# Side-chain replacements in a minibinder against a Treponema CHAP domain-containing protein

The target is a CHAP domain-containing protein from Treponema.

Target sequence: MTLTTFINTYLGKKVDYKDKDFKGDGSFQCVDLARQYIHDVYGVEQFPALGADGGAKDIFDKCTNLNVTVDSALADYSRGDILIWNSSKTNKYGHVAILIAIYNTKYFIVLEQDGFKQDGVKFAFRSRENLRGCLWK

Starting binder sequence: GEDPLEFFLRILKRLISGEPTPDSFAAIIKEAQSYAAKHASSPEDKSAVKFFLLILEFVVTRLQKGQTSPDEARKYLISFQESIEDALEDD

Predicted starting complex, target first:
């Protein structure tokens, strides 16, 4: 499945990708979209177990079947990369989203699902602040 | 010229406050495309405006194909506007 087909399939829907190893409160729904994307678009069946204390931020360290780019001034991001944010004072689990477009050096346009708002799959504008980097295939 | 993000927020406000019909959205987006062509001068500004307009065109196309409702389209645009505001405040 292509990224375009994925967007057309899920935009405006709520995605609950069942993975009994994932413990998710507010970050649960952002990880659901990422897991669905890795399965449908990347064709990867094995997804890292995050454990009872894990969150979206921990996907970055635990995914073994994908390439990793660590965020830096020289990081080269592409449409379809899975962006992962570390925790913040308002979100201890971090965040994960799919890169749609680079707006500039500070901001991205992404496809995401926000577990706190629970308003389904949507486009969003995200700051690069606290970005760990990306996973890609 | 007008900052691309200020421009896009102005267009979002018009779309959110107006009638959420395919024709209304398409008219506003076409006007925004014409304005951007005259006023986005740097390559960075042109690129930024292009991506915002592609998102708006995506919404209009889904409205025209009956793949989203007018109320759903407005909610997407409100949510996107809020994400911009949140991102700017977290700087």
């Amino acid at each position: 499945m292509t990224l375009t087909t994925f967007i057309n399939t899920y935009l405006g829907k709520k995605v609950d990708y069942k993975d009994k190893d994932f413990k998710g409160d507010g970050s649960f729904q952002c990880v659901d979209l990422a897991r669905q994307y890795i399965h449908d678009v990347y064709g990867v069946e094995q997804f890292p177990a995050l454990g009872a204390d894990g969150g979206a931020k921990d996907i970055f360290d635990k995914c073994t079947n994908l390439n990793v780019t660590v965020d830096s001034a020289l990081a080269d991001y592409s449409r379809g990369d899975i962006l992962i944010w570390n925790s913040s004072k308002t979100n201890k689990y971090g965040h994960v989203a799919i890169l749609i477009a680079i707006y500039n050096t500070k901001y991205f346009i992404v496809l995401e699902q926000d577990g706190f708002k629970q308003d389904g799959v949507k486009f969003a504008f995200r700051s690069r602040e606290n970005l760990r980097g990306c996973l890609w295939k | 010229g007008e900052d691309p993000l200020e421009f896009f927020l102005r267009i979002l406000k018009r779309l959110i406050s107006g009638e959420p019909t395919p024709d209304s959205f398409a008219a506003i987006i076409k006007e925004a495309q014409s304005y951007a062509a005259k006023h986005a001068s740097s390559p960075e500004d042109k690129s930024a405006v292009k991506f915002f307009l592609l998102i708006l065109e995506f919404v209009v196309t889904r409205l025209q194909k009956g793949q989203t409702s007018p109320d759903e389209a407005r909610k997407y645009l409100i949510s996107f506007q809020e994400s911009i505001e949140d991102a700017l405040e977290d700087d």

All structures and binding changes described here are computed predictions, not experimental observations.

## Trial 1: S83D/L88Y

Compared with the starting design, the binder carrying S83D/L88Y shows a large predicted loss of affinity. The binder's Ser83 lies against target Ala124 and Phe125 and hydrogen-bonds to the Phe125 backbone, while its Leu88 touches target Tyr107. The variant cannot be placed reliably, but a charged aspartate plausibly suits that snug site poorly.

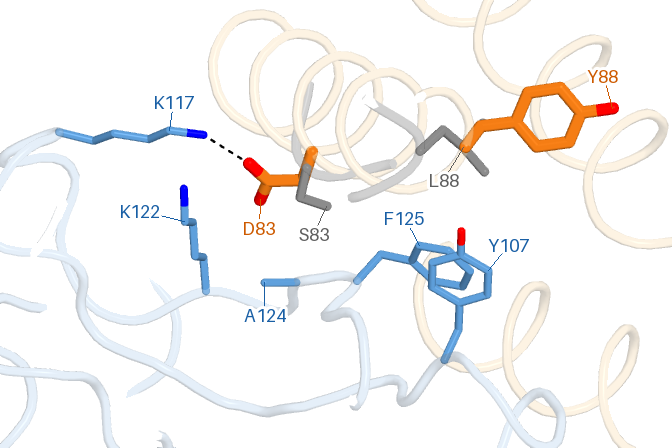
S83D/L88Y near target Tyr107, Ala124 and Phe125, with old side chains gray, new ones orange and target residues blue. In every panel, a dashed line is a polar contact in that particular model; the discussion ignores those that don't recur across predictions.

## Trial 2: Y76W/A87F

Predicted binding after Y76W/A87F is worse than that of the starting design. Both replacements enlarge helix 4 residues: Tyr76 rests on target Gly12, and Ala87 on target Tyr107 and Phe125. Crowding is possible, though no dependable binding geometry emerges to show it.

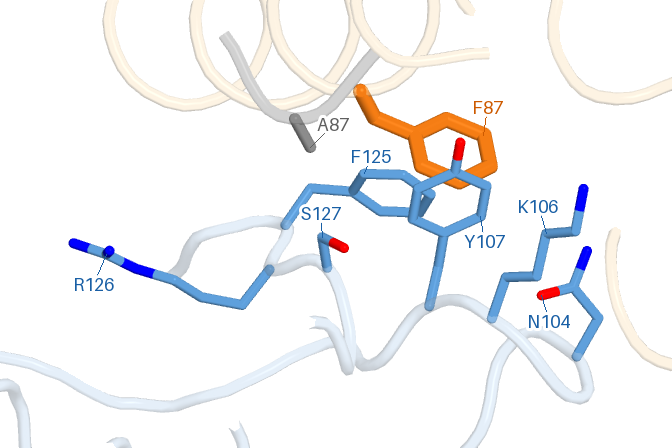
A87F, with the variant laid onto the earlier design's pose, near target Tyr107 and Phe125.

## Trial 3: A48L/D91Y

The A48L/D91Y variant is predicted to bind less strongly. The binder's Ala48 touches target Tyr103, and its terminal Asp91 hydrogen-bonds to target Tyr107. Losing the carboxylate may cost that bond, but the variant's position is too uncertain to tell.

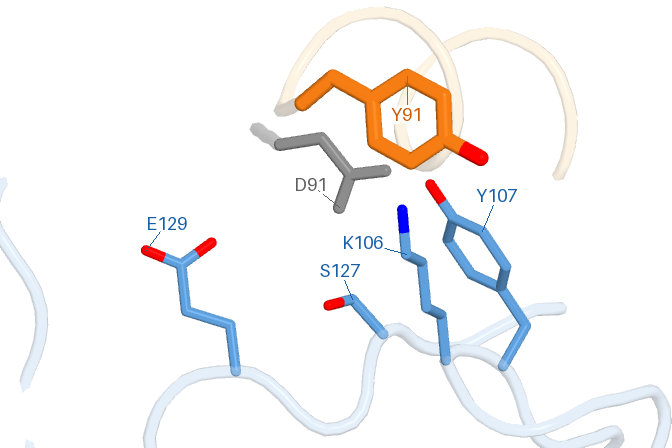
D91Y near target Lys106, Tyr107 and Glu129.

## Trial 4: A48V/I84T

In the model, A48V/I84T leaves the binder holding the target less tightly, with no trustworthy pose. Valine adds a branch beside target Tyr103, while threonine puts a hydroxyl where the binder's Ile84 offers hydrocarbon to target Phe125. Either could be responsible.

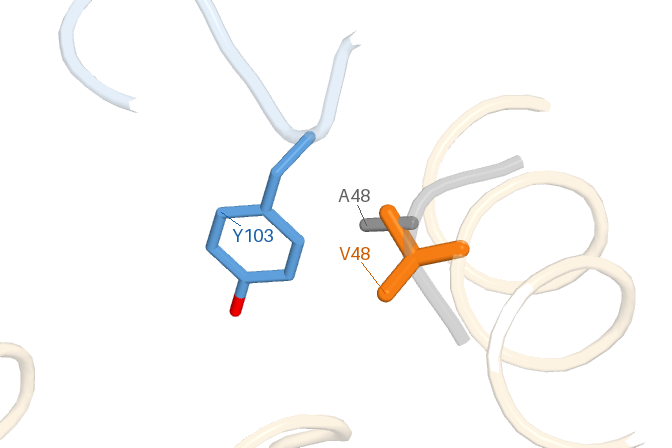
A48V beside target Tyr103.

## Trial 5: F52Y/R62K

Incorporating F52Y/R62K is expected to reduce affinity. The binder's Phe52 sits against target Tyr103, Ile109 and Phe125, and its Arg62 hydrogen-bonds to the backbone of target Leu11. The new contacts are unresolved, but tyrosine's hydroxyl may be unwelcome in such nonpolar surroundings.

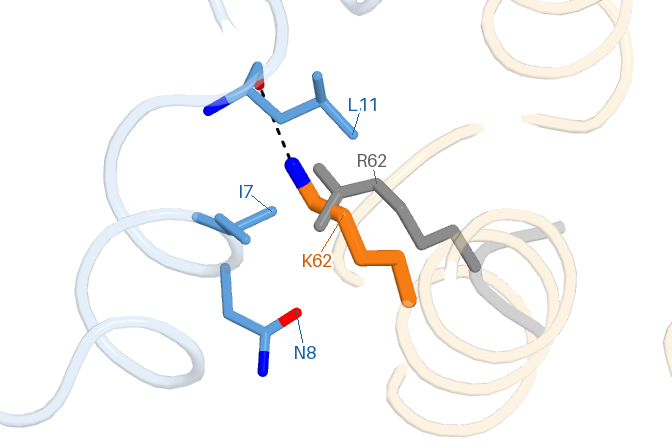
R62K near target Ile7, Asn8 and Leu11.

## Trial 6: F52W/R62K

With F52W/R62K, binding is expected to stay about level with the starting design, which is retained. The binder's Trp52 keeps target Tyr103 and Phe125 but loses Ile109, and its Lys62 finds no lasting partner. Only position 52 differs from the previous variant, so tryptophan appears better tolerated there than tyrosine.

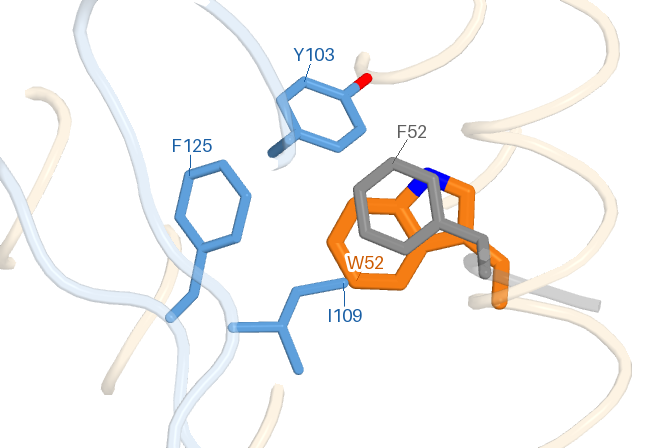
F52W among target Tyr103, Ile109 and Phe125.

## Trial 7: R62K/Y76N

Compared with the starting design, the binder carrying R62K/Y76N shows a predicted gain in affinity. Its Lys62 hydrogen-bonds to the backbones of target Asn8 and Leu11, a natural role for an amine near the end of a target helix. The binder's Asn76 gives up target Gly12, while its Phe58 gains target Asn8.

Lysine brought no gain in the earlier pairs, so removing the bulky Tyr76 may help helix 3 settle. Both replacements are carried forward in the best design so far.

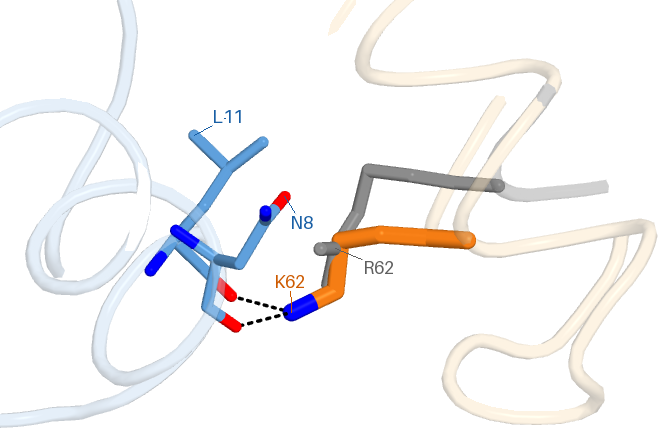
R62K beside target Asn8 and Leu11.

## Trial 8: A48K/F51A

Computed binding after A48K/F51A is better than that of the best design so far, and both replacements are kept. The binder's Lys48 maintains the contact with target Tyr103, whose ring suits lysine's long hydrocarbon stem. Where its Phe51 pressed on target Ala101, Ala51 only grazes Ala101 and Ile109. The contacts do not explain the gain, though losing a large ring may ease the fit.

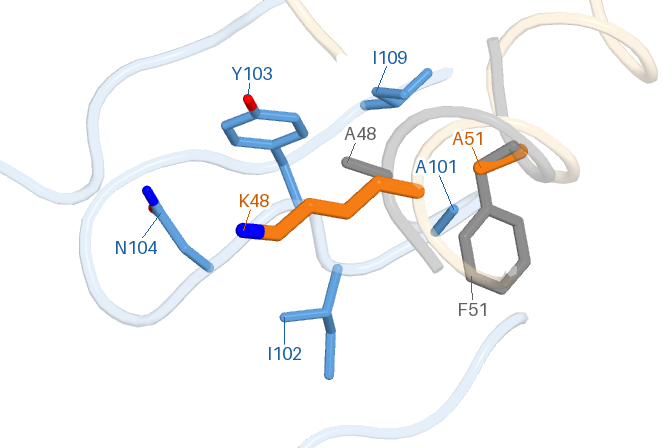
A48K/F51A near target Ala101, Tyr103 and Ile109.

## Trial 9: D45G/F58L

The D45G/F58L variant probably binds less strongly, according to the prediction. The binder's Phe58 spans target Thr4, Ile7, Asn8 and Phe123, whereas the smaller leucine reaches only Ile7 and Phe123. Binder position 45 has no stable target contact either way, although glycine could loosen helix 3.

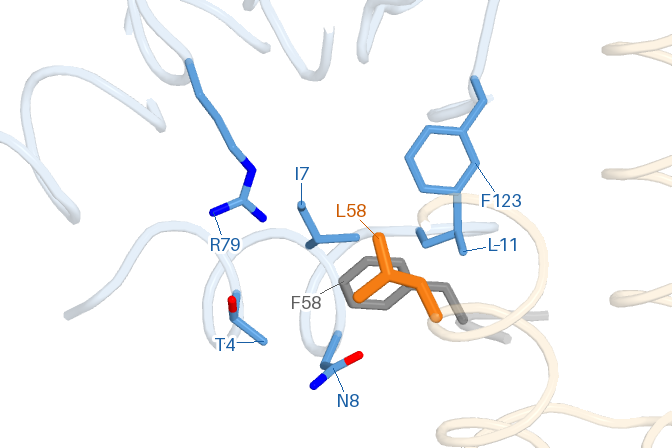
F58L near target Thr4, Ile7, Asn8 and Phe123.

## Trial 10: F58L/A87V

F58L/A87V is modelled as leaving the binder far less tightly bound. Its Leu58 again loses target Thr4 and Asn8, while its Val87 keeps target Tyr107 and Phe125. Elsewhere, binder Leu5 gains packing on target Tyr103, but binder Phe52 and Phe80 leave target Ile109, and Phe80 also leaves Ala124. The pair seems to unsettle the central packing.

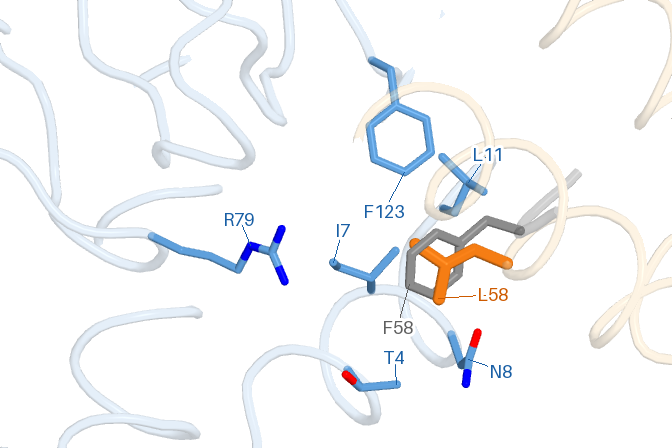
F58L facing target Thr4, Ile7, Asn8 and Phe123.

## Trial 11: Q33K/D90A

Incorporating Q33K/D90A is predicted to leave affinity essentially unaltered, and the pair is not kept. Neither binder position engages the target steadily before or after. The binder's Asp91 comes near the like-charged target Glu129, with no evident net cost.

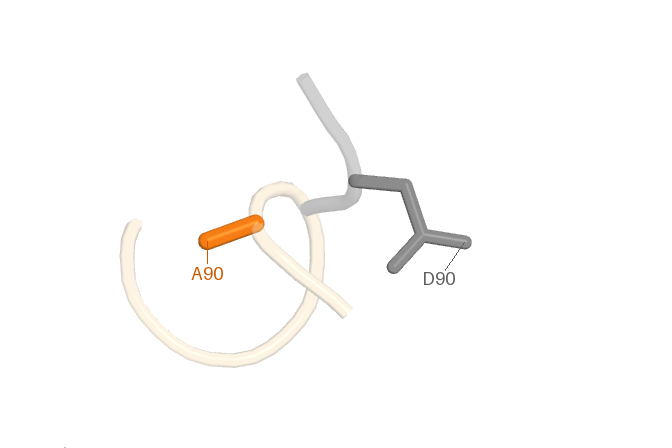
D90A, with no target residue close enough to be drawn.

## Trial 12: K48L/F80G

With K48L/F80G, binding is expected to fall far below that of the best design so far, and no convincing complex forms in the model. Glycine removes the binder ring that covers target Ile109, Phe123, Ala124 and Phe125, and it also favors helices poorly. That seems a likelier cause than leucine beside target Tyr103, though the two are not separated.

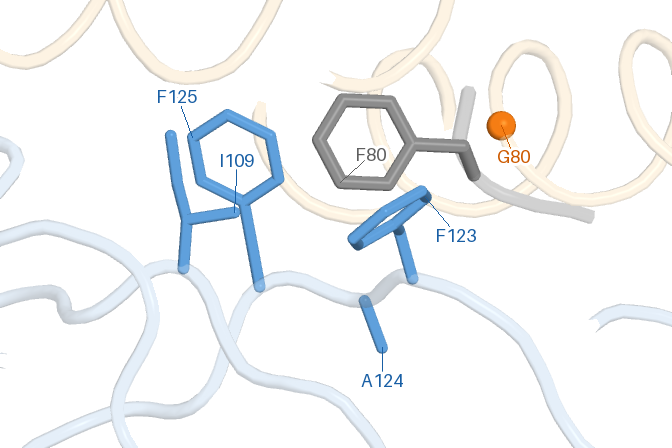
F80G near target Ile109, Phe123, Ala124 and Phe125.

## Trial 13: F52M/L88H

Compared with the best design so far, the binder carrying F52M/L88H shows a predicted loss of affinity. Its Met52 keeps target Tyr103 and Phe125 but loses Ile109. Its His88 touches target Phe125 as well as Tyr107, and its Ala87 gains a backbone hydrogen bond to Tyr107. Tryptophan also lost Ile109, without an overall penalty, so these contacts leave the decline unexplained.

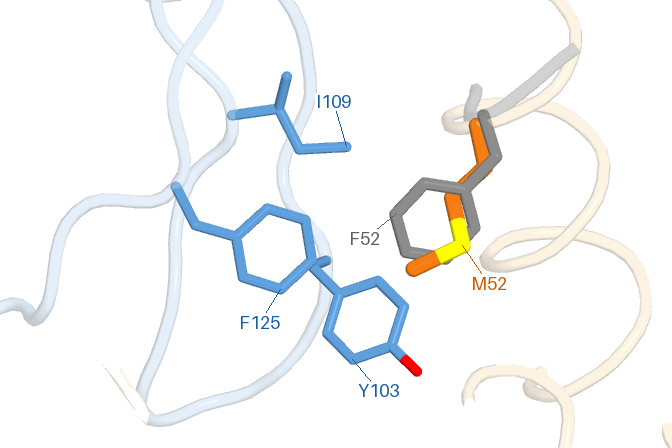
F52M among target Tyr103, Ile109 and Phe125.

## Trial 14: F80I/L88V

Predicted binding after F80I/L88V is much worse than that of the best design so far. The binder's Ile80 retains only target Phe123, its Val88 hardly reaches target Tyr107, and its Ala87 loses target Phe125. These shorter, branched side chains apparently cannot keep helix 4 in broad contact with the target's strands.

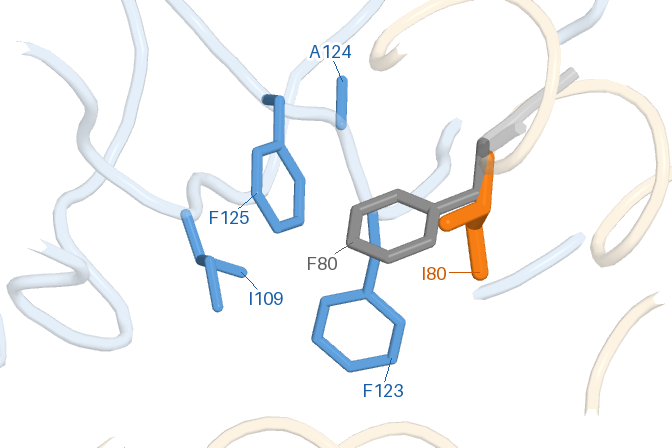
F80I near target Ile109, Phe123, Ala124 and Phe125.

## Trial 15: K62E/A87K

The K62E/A87K variant is predicted to bind far less strongly. The binder's Glu62 touches target Asn8 but cannot donate lysine's hydrogen bonds to the target backbone. Its Lys87 keeps target Tyr107 and Phe125 while bringing positive charge near target Arg126. Binder Ser83 and Leu88 also lose packing on target Phe125 and Tyr107, respectively. Both new charges look poorly matched.

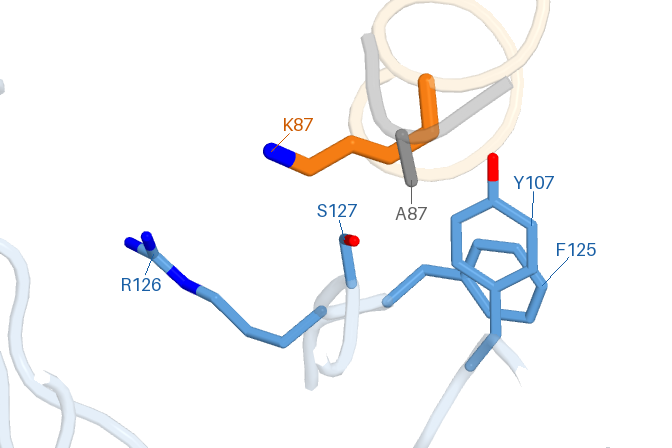
A87K near target Tyr107, Phe125 and Arg126.

## Trial 16: D3E/F80I

In the model, D3E/F80I leaves the binder holding the target much less tightly. Its Glu3 loses only a marginal contact with target Tyr103. Its Ile80 again retains just target Phe123, and its Ser83 stops packing against target Phe125. A large loss with both F80I pairs points to the missing ring.

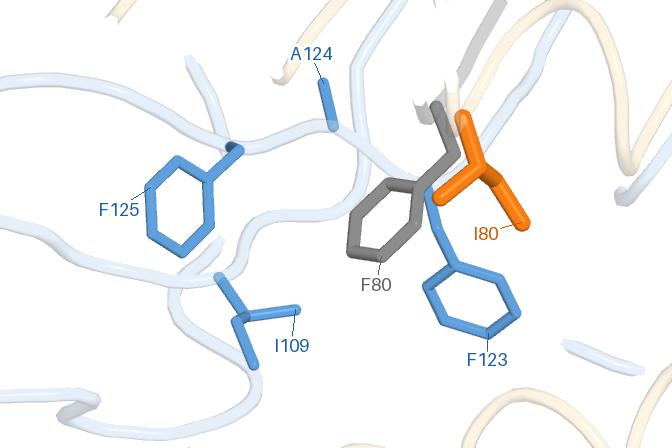
F80I facing target Ile109, Phe123, Ala124 and Phe125.

## Trial 17: G1M/A87V

Incorporating G1M/A87V is expected to boost affinity, and the pair joins the best design so far. The binder's Val87 offers more nonpolar surface than alanine to target Tyr107 and Phe125, while its Met1 makes no persistent contact.

Binder helix 1 also engages differently: Leu5 trades a backbone hydrogen bond to target Tyr103 for packing, and Phe8 gains target Tyr103 and Phe125. Binder Phe52 loses target Tyr103 and Ile109. Since A87V fared badly alongside F58L, any benefit from valine seems to depend on context.

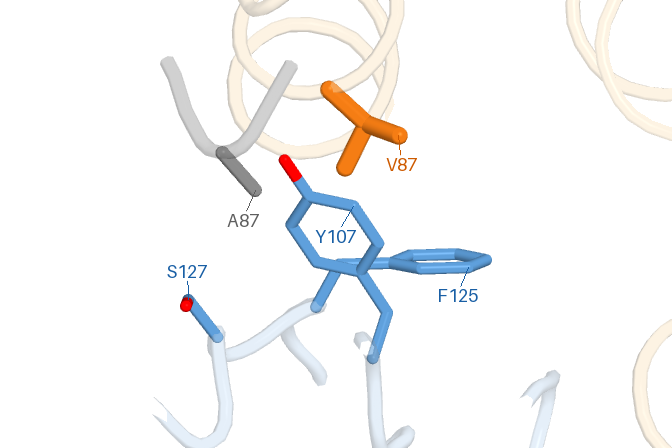
A87V near target Tyr107, Phe125 and Ser127.

## Trial 18: F58L/D86E

With F58L/D86E, binding is expected to decrease relative to the best design so far. The binder's Leu58 now holds only target Ile7. Its Glu86 brushes target Lys117, but its Glu82 loses a salt bridge to that lysine, and its Ser83 loses packing on target Phe125. Every F58L pair has fared worse, suggesting that this site needs phenylalanine's reach.

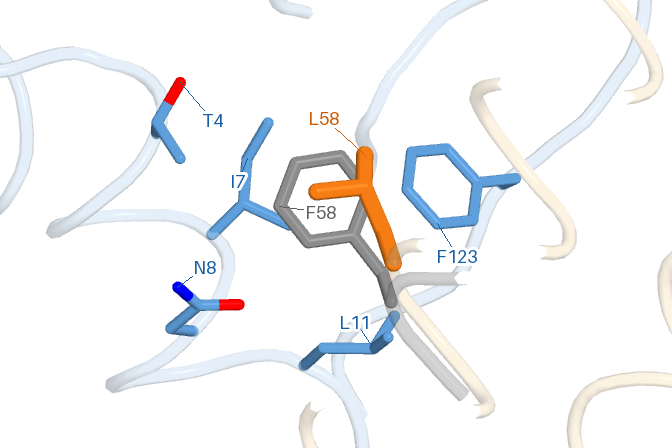
F58L beside target Thr4, Ile7, Asn8 and Phe123.

## Trial 19: H39K/P43A

Compared with the best design so far, the binder carrying H39K/P43A shows a predicted loss of affinity. Neither position contacts the target consistently, so the effect is presumably indirect. Binder Leu5 regains its backbone hydrogen bond to target Tyr103, but binder Phe8, Ile55 and Glu82 lose target Phe125, Ile100 and Lys117, respectively.

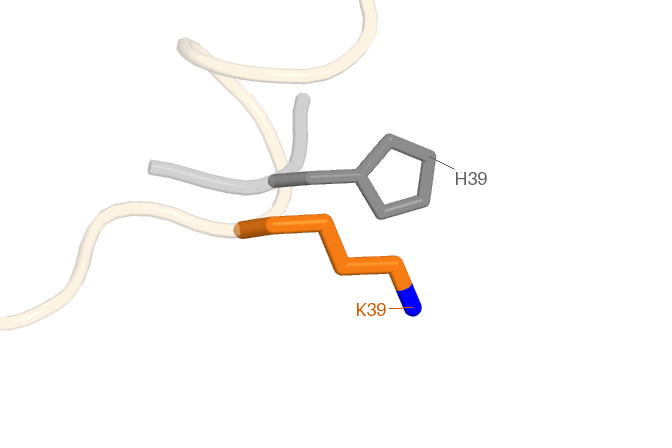
H39K, with no target residue near enough to be drawn.

## The final design

The best design overall comes from trial 17 and carries G1M/A48K/F51A/R62K/Y76N/A87V. It is predicted to bind far better than the starting design, with a confidently modelled interface.

Final binder sequence: MEDPLEFFLRILKRLISGEPTPDSFAAIIKEAQSYAAKHASSPEDKSKVKAFLLILEFVVTKLQKGQTSPDEARKNLISFQESIEDVLEDD

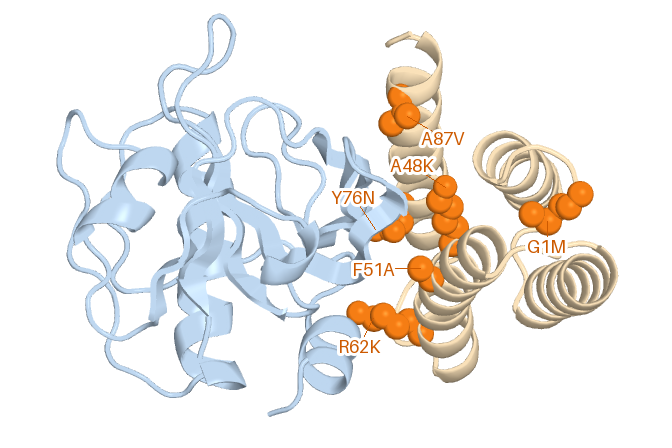
The final complex, with the target pale blue, the binder pale orange and side chains that differ from the start as orange spheres.

## What this target wants from a binder

The predictions favor broad nonpolar coverage of the target's strands at Tyr103, Tyr107, Ile109, Phe123 and Phe125. On the binder, Phe80 appears central, and Phe58 bridges target Phe123 and the helix bearing Ile7. Binder Ile55, Ile84 and Val87 add aliphatic packing, while Pro4, Leu5, Phe8 and the stem of Lys48 meet target Tyr103. More bulk is not always favored, since binder positions 51 and 76 both shrink in improving pairs.

Polar contacts surround this core. The binder's Lys62, Asn76 and small Ser83 hydrogen-bond to the target backbone, at Asn8 and Leu11, Val121, and Phe125 respectively. Binder Ser79 hydrogen-bonds to target Lys122, and the acidic Glu82 and Asp90 pair with target Lys117 and Lys106.

The predictions disfavor shrinking binder Phe58 or Phe80, tyrosine at 52, acids at 62 or 83, and lysine or phenylalanine at 87. Because every replacement comes in a pair, these preferences are inferences, best supported where a pattern repeats, as at positions 58 and 80.